An antibody Fv against a UPF0033 domain protein from a SAR202 cluster bacterium

The starting design was an antibody Fv that sat across a loop and the adjoining helix of its target, a UPF0033 domain-containing protein from a SAR202 cluster bacterium.

Target sequence: MELDVRGEICPYPMMKAVDAMKQLKGSDSVVVITDHAPCLDTIPPQAGRFGYTCEIEESGGAEWTIKLIPNGGVS

Starting heavy chain (HC) and light chain (LC) variable domains: VH: EVQLVQSGGGLVKPGGSLRLSCAASGITFSNYGMSWVRQAPGKGLEWVSVIDGGGSTNYADSVKGRFTISRDNSKNTLYLQMNSLRAEDTAVYYCARHEFSESFGLSFKYWGQGTLVTVSS VL: DIQMTQSPSSLSASVGDRVTITCRASQSSIFGLNWYQQKPGKAPKLLIYAASKLQSGVPSRFSGSGSETEFTLTISSLHPDDFATYYCQQFDVLGRATFGQGTKVEIK

In silico complex, binder last:
């Protein structure tokens, strides 16, 4: 599942990422595309609460991809 | 100084329409979530609708399909289009802006002055 | 949907009394809980955000406590200016807000 939240600021990218993890319940990964650097601090702490791990890639041009990957845990 | 100045209320018959406006000064609207919150006479606060910084919208079930929230960032103005009005929609309507804090709190820090909508035959 | 229950719905107290209002939510929120004061004919005023953080300009006699689904607003020593209705409120992850039914504080 891909969430393009470029142009959005805190806390809206984090809220959308949490909503996606809650809806999917570990059935798929969530990929968040952001240009707002504070998302690197707000999104990862939420992943563990929903049974996900988090990987961050810099895409260049002040953009990041935050990958939320199910770790097989339960909610 | 931050101000949310509201307009557009009034008396309307059941089935009628009104458009409420909320104009911000001293603060930008863009990228921030905005809500409408109403209060029927003698009653508590009831959330009506939200639009976030990315343009995503949500509505209370009581107004879904009849009310439309929108904004014009070039005018720094929030709108609520209210159609198919019912007597139960009679209330003071407030606009309010989200405030996100470093403590990771989200709140309604800024409120408009309120505008009365009366739906009566 | 989040449901919010405040108690009591109203109370009468004297100047100088300690006042406690409770709020119970059916679900927790990642943003905690907010408290507002509203006087007749006025817009609500934010008092407490994130369960326990005092909003700038709010007197220190107001405090908030609690976590998850149970929260308390306390006025340590009631002033005449504190005659008002108080509301708790939470956001869900879709940005939908839920308010408690309100607690009317009347001065004896």

Numbering runs sequentially along each chain, and residues without an HC or LC label belong to the target. All structures and binding effects described here were computed, and only experiments could confirm them.

On the target loop, HC Asn31 and HC Tyr32 lay against Ile9, while HC Phe100 covered Cys10 and Pro11. Tyr12, in the helix, was hydrogen bonded to HC His98 and the backbone of HC Gly33. HC Asp52 touched Tyr12 and formed a salt bridge with Lys16, but also sat near the like charge of Glu8. HC Leu106, LC Ile30 and LC Phe31 shared the nonpolar patch of Pro11, Met14 and Met15. Farther out, HC Phe104 reached Thr42, and LC Val93 rested on Val18 and Asp19.

With leucine in place of HC Phe100, predicted affinity fell sharply. The phenyl ring had covered Cys10 and Pro11, and the mutant could not be placed on the target with confidence. Aromatic faces stack well on proline rings, which a branched aliphatic side chain may imitate poorly.

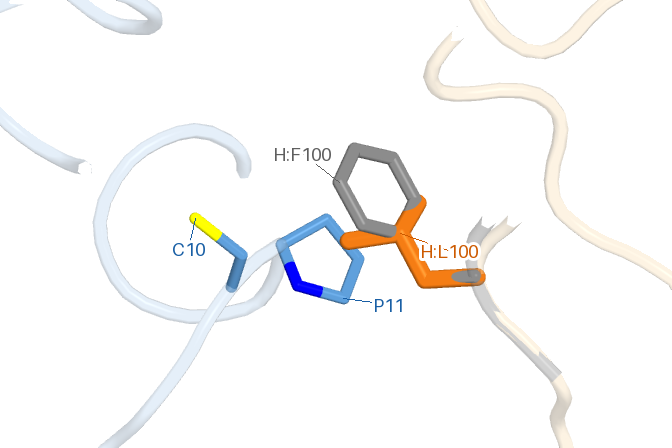
Leucine in place of HC Phe100, overlaid on the earlier pose near Cys10 and Pro11, with the old side chain gray, the new one orange and target residues blue. Each close-up shows one of several predicted models, with close polar atoms joined by dashes; the text follows the consensus of the predictions, so the two can differ.

Methionine in place of HC Phe100 also brought a large fall in predicted affinity. Again, no reliable binding mode emerged. Methionine is long and flexible enough to fit many hydrophobic sites, so this suggested that Cys10 and Pro11 favored a flat ring over hydrophobicity alone.

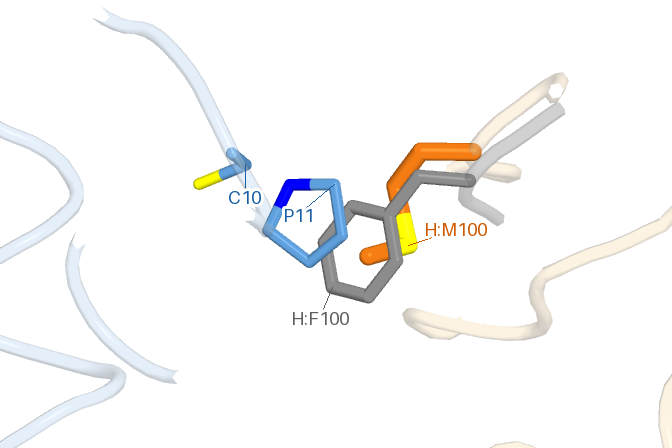
Methionine in place of HC Phe100, shown with target Cys10 and Pro11.

The next mutant combined threonine in place of HC Gly33 with lysine in place of HC Ser56, and predicted affinity dropped steeply. Its position on the target was uncertain. A side chain at HC position 33 might have crowded the backbone hydrogen bond to Tyr12, and the lysine introduced positive charge where serine had grazed Lys16. Either could have been responsible.

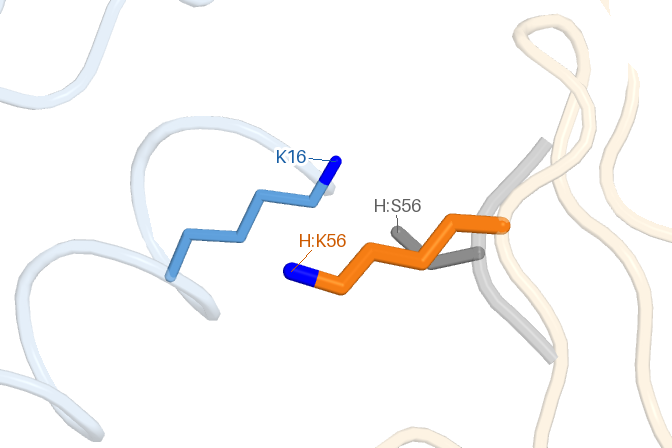
Lysine in place of HC Ser56, overlaid on the earlier pose beside target Lys16.

Leucine in place of HC Asp52, together with tryptophan in place of HC Phe100, raised predicted affinity. The leucine gave up the Lys16 salt bridge, but removed the charge near Glu8 and packed against both Tyr12 and Met15. The larger indole kept Cys10 and Pro11 and extended to Met14. Nearby, HC Phe104 picked up Met14 and LC Val93 picked up Met15. Better burial of the methionines plausibly outweighed the lost ion pair, and this mutant became the parent sequence.

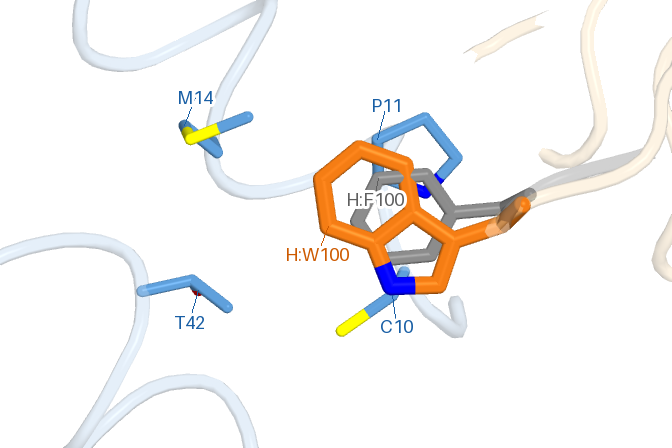
Tryptophan in place of HC Phe100, shown with target Cys10, Pro11, Met14 and Thr42.

Phenylalanine in place of HC Trp100, paired with leucine in place of HC Phe108, left predicted affinity about level. The smaller ring still covered Cys10 and Pro11, although both it and HC Phe104 lost Met14. HC position 108 made no stable target contact with either residue. Both aromatics therefore seemed acceptable at HC position 100, hinting that HC Leu52 had mattered in the previous gain, though it was never tested alone. The parent sequence was kept.

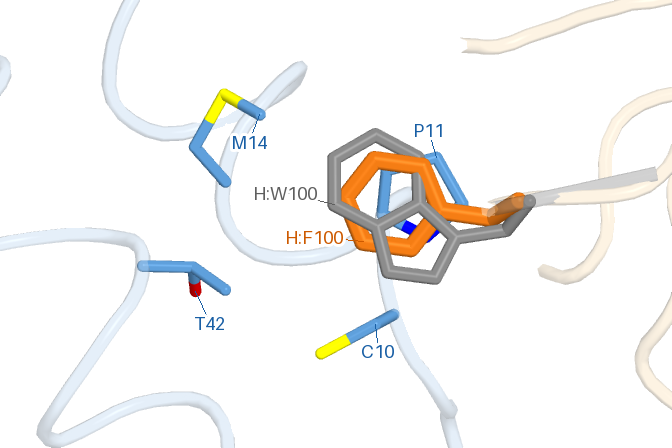
Phenylalanine in place of HC Trp100, shown with target Cys10, Pro11, Met14 and Thr42.

When glutamate in place of LC Asp92 was combined with aspartate in place of LC Gly95, predicted affinity fell a long way. Both original residues had only brushed Met15, yet the mutant had no dependable pose. Extra negative charge near that methionine and Asp19 may have been unfavorable, or the loop may have needed glycine's flexibility.

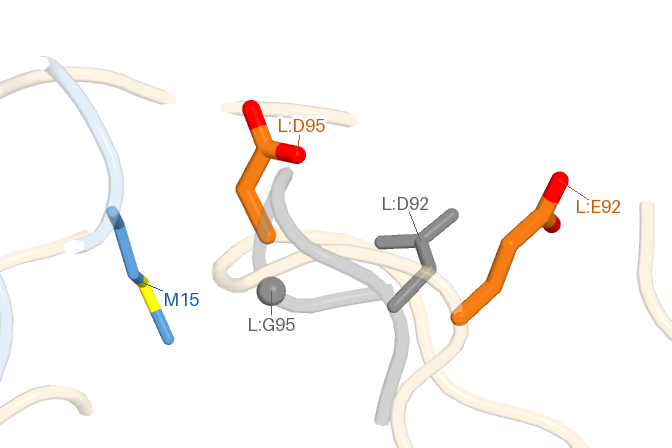
Glutamate in place of LC Asp92 and aspartate in place of LC Gly95, overlaid on the earlier pose near target Met15.

Predicted affinity rose with aspartate in place of HC Ser56. Like the serine, the aspartate made only glancing contact with Lys16, and elsewhere LC Val93 lost Met15. A carboxylate is a reasonable neighbor for lysine, but no salt bridge appeared, and the contacts did not account for the gain. The substitution was carried into the parent sequence.

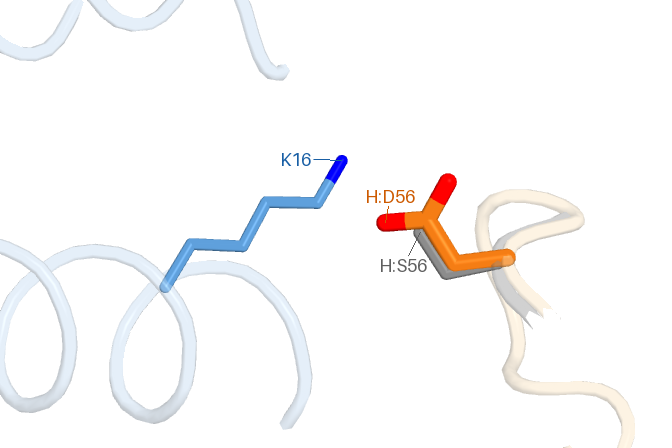
Aspartate in place of HC Ser56, shown with target Lys16.

Methionine in place of HC Trp100, along with arginine in place of LC Leu94, lowered predicted affinity. The arginine formed a salt bridge with Asp19, which the leucine had scarcely reached. The methionine, however, left Cys10, Pro11 and Met14 for Ile9, while HC Phe104 lost Met14 and LC Val93 lost Asp19. Given the earlier methionine mutant, the missing ring was the likelier cause, and the arginine's own effect remained unknown.

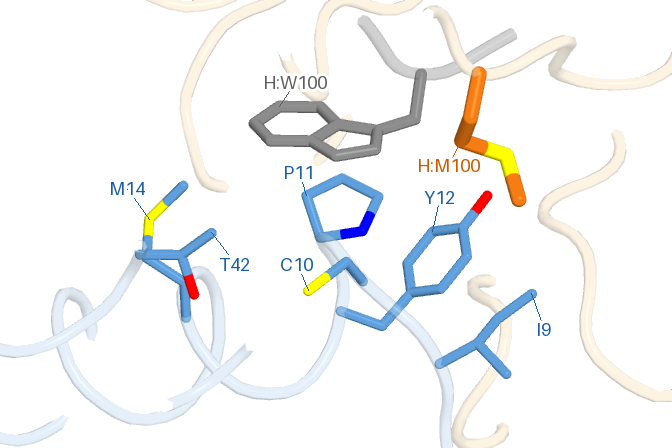
Methionine in place of HC Trp100, shown with target Ile9, Cys10, Pro11, Tyr12, Met14 and Thr42.

A mutant with lysine in place of LC Gly32 and tryptophan in place of LC Val93 showed a rise in predicted affinity. LC position 32 had no consistent target contact before or after. The tryptophan kept valine's contacts with Val18 and Asp19, reached Lys22 and added a hydrogen bond to Asp19. An indole suits such a mixed surface, offering a broad nonpolar face and an NH donor. LC Ile30 also gained Gln46, and HC Trp100 exchanged Met14 for Thr42. The contacts pointed to the tryptophan, but the substitutions were not separated, and both entered the parent sequence.

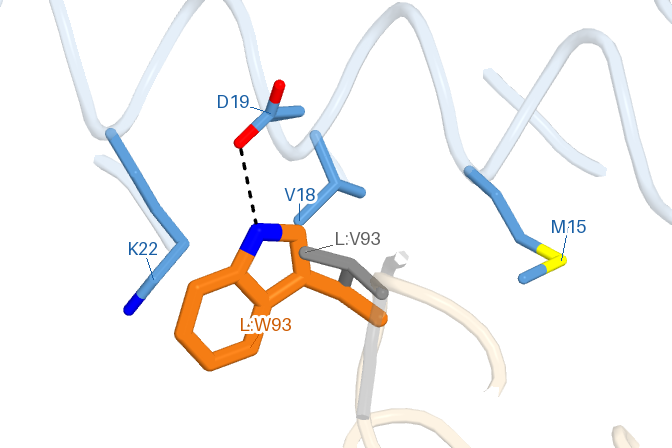
Tryptophan in place of LC Val93, shown with target Met15, Val18, Asp19 and Lys22.

Methionine in place of HC Phe104 made little difference to predicted affinity. The phenylalanine had spanned Met14, Thr42 and Pro45, whereas methionine held only Met14, and HC Trp100 lost Thr42 as well. Hydrophobic contact with Met14 was apparently enough here. The parent sequence stayed as it was.

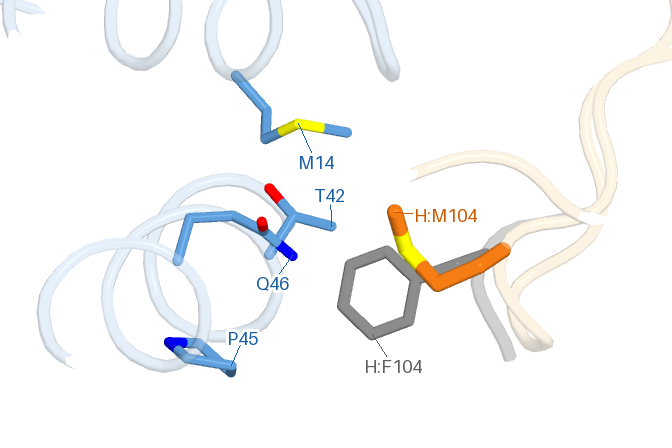
Methionine in place of HC Phe104, shown with target Met14, Thr42, Pro45 and Gln46.

With histidine in place of LC Asp92 and valine in place of LC Leu94, predicted affinity fell heavily. The histidine lost the aspartate's slight contact with Met15. The leucine had by now settled against Asp19, which the shorter valine only skimmed. Across the interface, HC Trp100 lost Thr42 and HC Phe104 lost Thr42 and Pro45, suggesting that this light chain loop helped position the whole Fv.

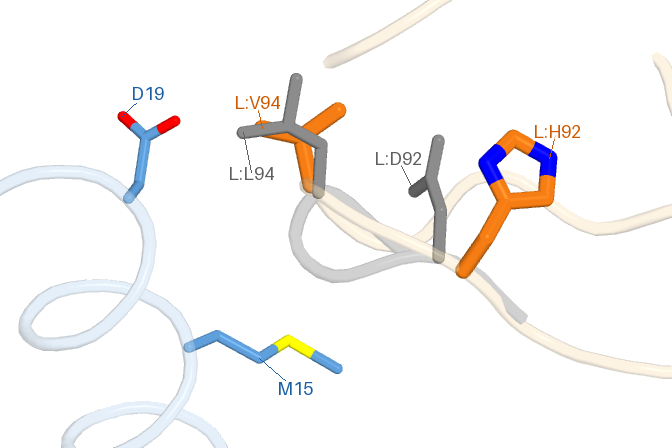
Histidine in place of LC Asp92 and valine in place of LC Leu94, shown with target Met15 and Asp19.

Lysine in place of HC Gly33, again with valine in place of LC Leu94, sent predicted affinity far down. No trustworthy pose remained to preserve the Tyr12 hydrogen bond or the Asp19 packing. Both mutants with a side chain at HC position 33 had fared badly, consistent with little room beside Tyr12, but so had both with the valine, leaving the cause unresolved.

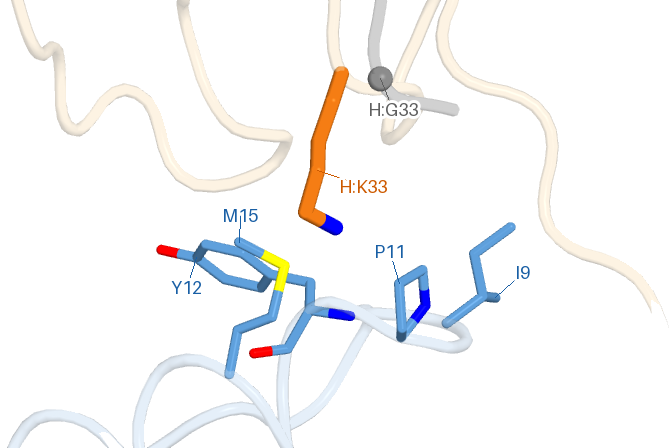
Lysine in place of HC Gly33, shown with target Ile9, Pro11, Tyr12 and Met15.

Leucine in place of HC Gly54 and alanine in place of HC Leu106 together produced a large fall in predicted affinity. The new leucine pressed on Glu8, which glycine had hardly touched, while the alanine no longer reached Pro11. HC Trp100 regained Met14. Opening a gap over the proline and putting a nonpolar group against a carboxylate could each have been costly.

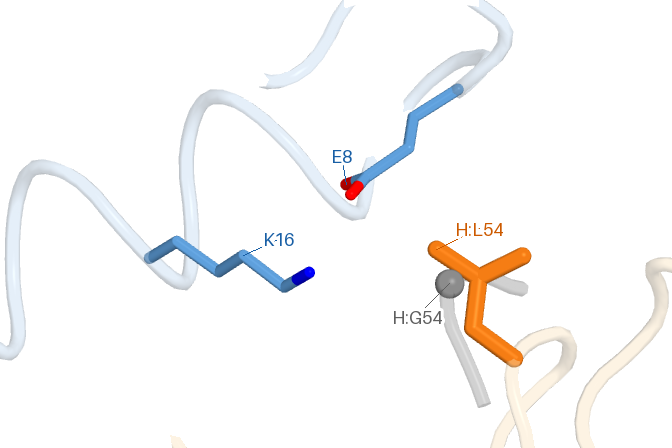
Leucine in place of HC Gly54, shown with target Glu8 and Lys16.

Predicted affinity held roughly steady with threonine in place of HC Asp56. Both residues sat at the margin of Lys16. Since a neutral side chain did about as well, charge attraction was unlikely to be the whole explanation for the earlier gain over serine. The parent sequence retained aspartate.

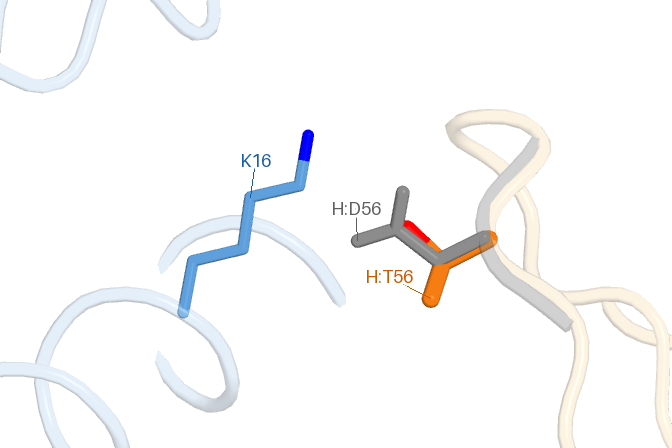
Threonine in place of HC Asp56, shown with target Lys16.

Tyrosine in place of HC Asp56, combined with histidine in place of HC Phe104, caused predicted affinity to fall. The tyrosine lost the light touch on Lys16, the histidine held none of Met14, Thr42 or Pro45, and HC Trp100 lost Thr42. Methionine had been tolerated at HC position 104, so histidine may have been too polar, although the tyrosine could also have contributed.

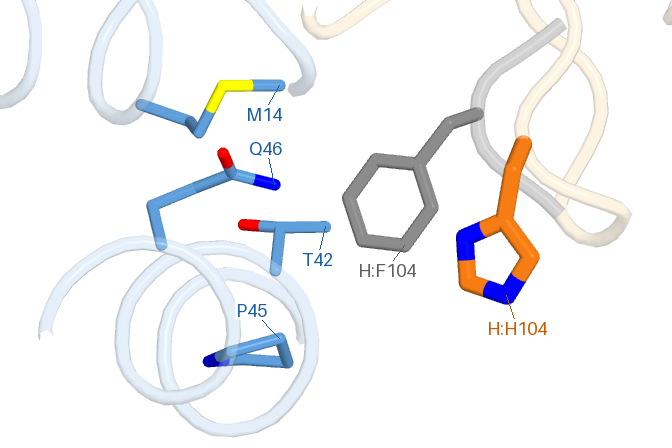
Histidine in place of HC Phe104, shown with target Met14, Thr42, Pro45 and Gln46.

The best design overall was thus the parent sequence carrying HC Leu52, HC Asp56, HC Trp100, LC Lys32 and LC Trp93. Its predicted affinity was far above that of the starting design, and its interface was modelled with confidence. In that model, LC Ile30 lay against Val18, Gln46, Arg49 and Phe50, while LC Ser28 and the backbone of LC Ser29 hydrogen bonded to Arg49.

Final sequences: VH: EVQLVQSGGGLVKPGGSLRLSCAASGITFSNYGMSWVRQAPGKGLEWVSVILGGGDTNYADSVKGRFTISRDNSKNTLYLQMNSLRAEDTAVYYCARHEWSESFGLSFKYWGQGTLVTVSS VL: DIQMTQSPSSLSASVGDRVTITCRASQSSIFKLNWYQQKPGKAPKLLIYAASKLQSGVPSRFSGSGSETEFTLTISSLHPDDFATYYCQQFDWLGRATFGQGTKVEIK

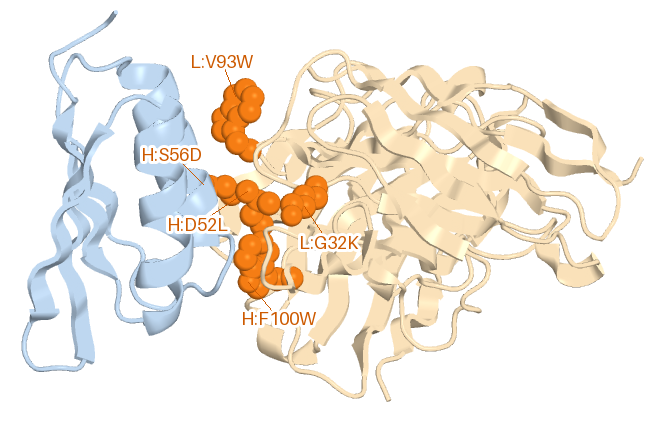
The whole final complex, with the target pale blue, the binder pale orange and side chains that differ from the start as orange spheres.

For this target, the predictions favored close nonpolar coverage of Pro11, Tyr12, Met14 and Met15. The clearest preference was for phenylalanine or tryptophan at HC position 100, over Cys10 and Pro11. HC position 104 accepted phenylalanine or methionine against Met14, and HC position 56 took aspartate or threonine near Lys16. Paired substitutions supported, less directly, leucine at HC positions 52 and 106 and tryptophan at LC position 93, facing Val18, Asp19 and Lys22. The Tyr12 hydrogen bonds from HC Gly33 and HC His98 were present at both start and finish. The predictions argued against leucine or methionine at HC position 100 and, more tentatively, against histidine at HC position 104, side chains at HC Gly33 or HC Gly54, shortening LC Leu94, and disturbing LC Asp92 or LC Gly95.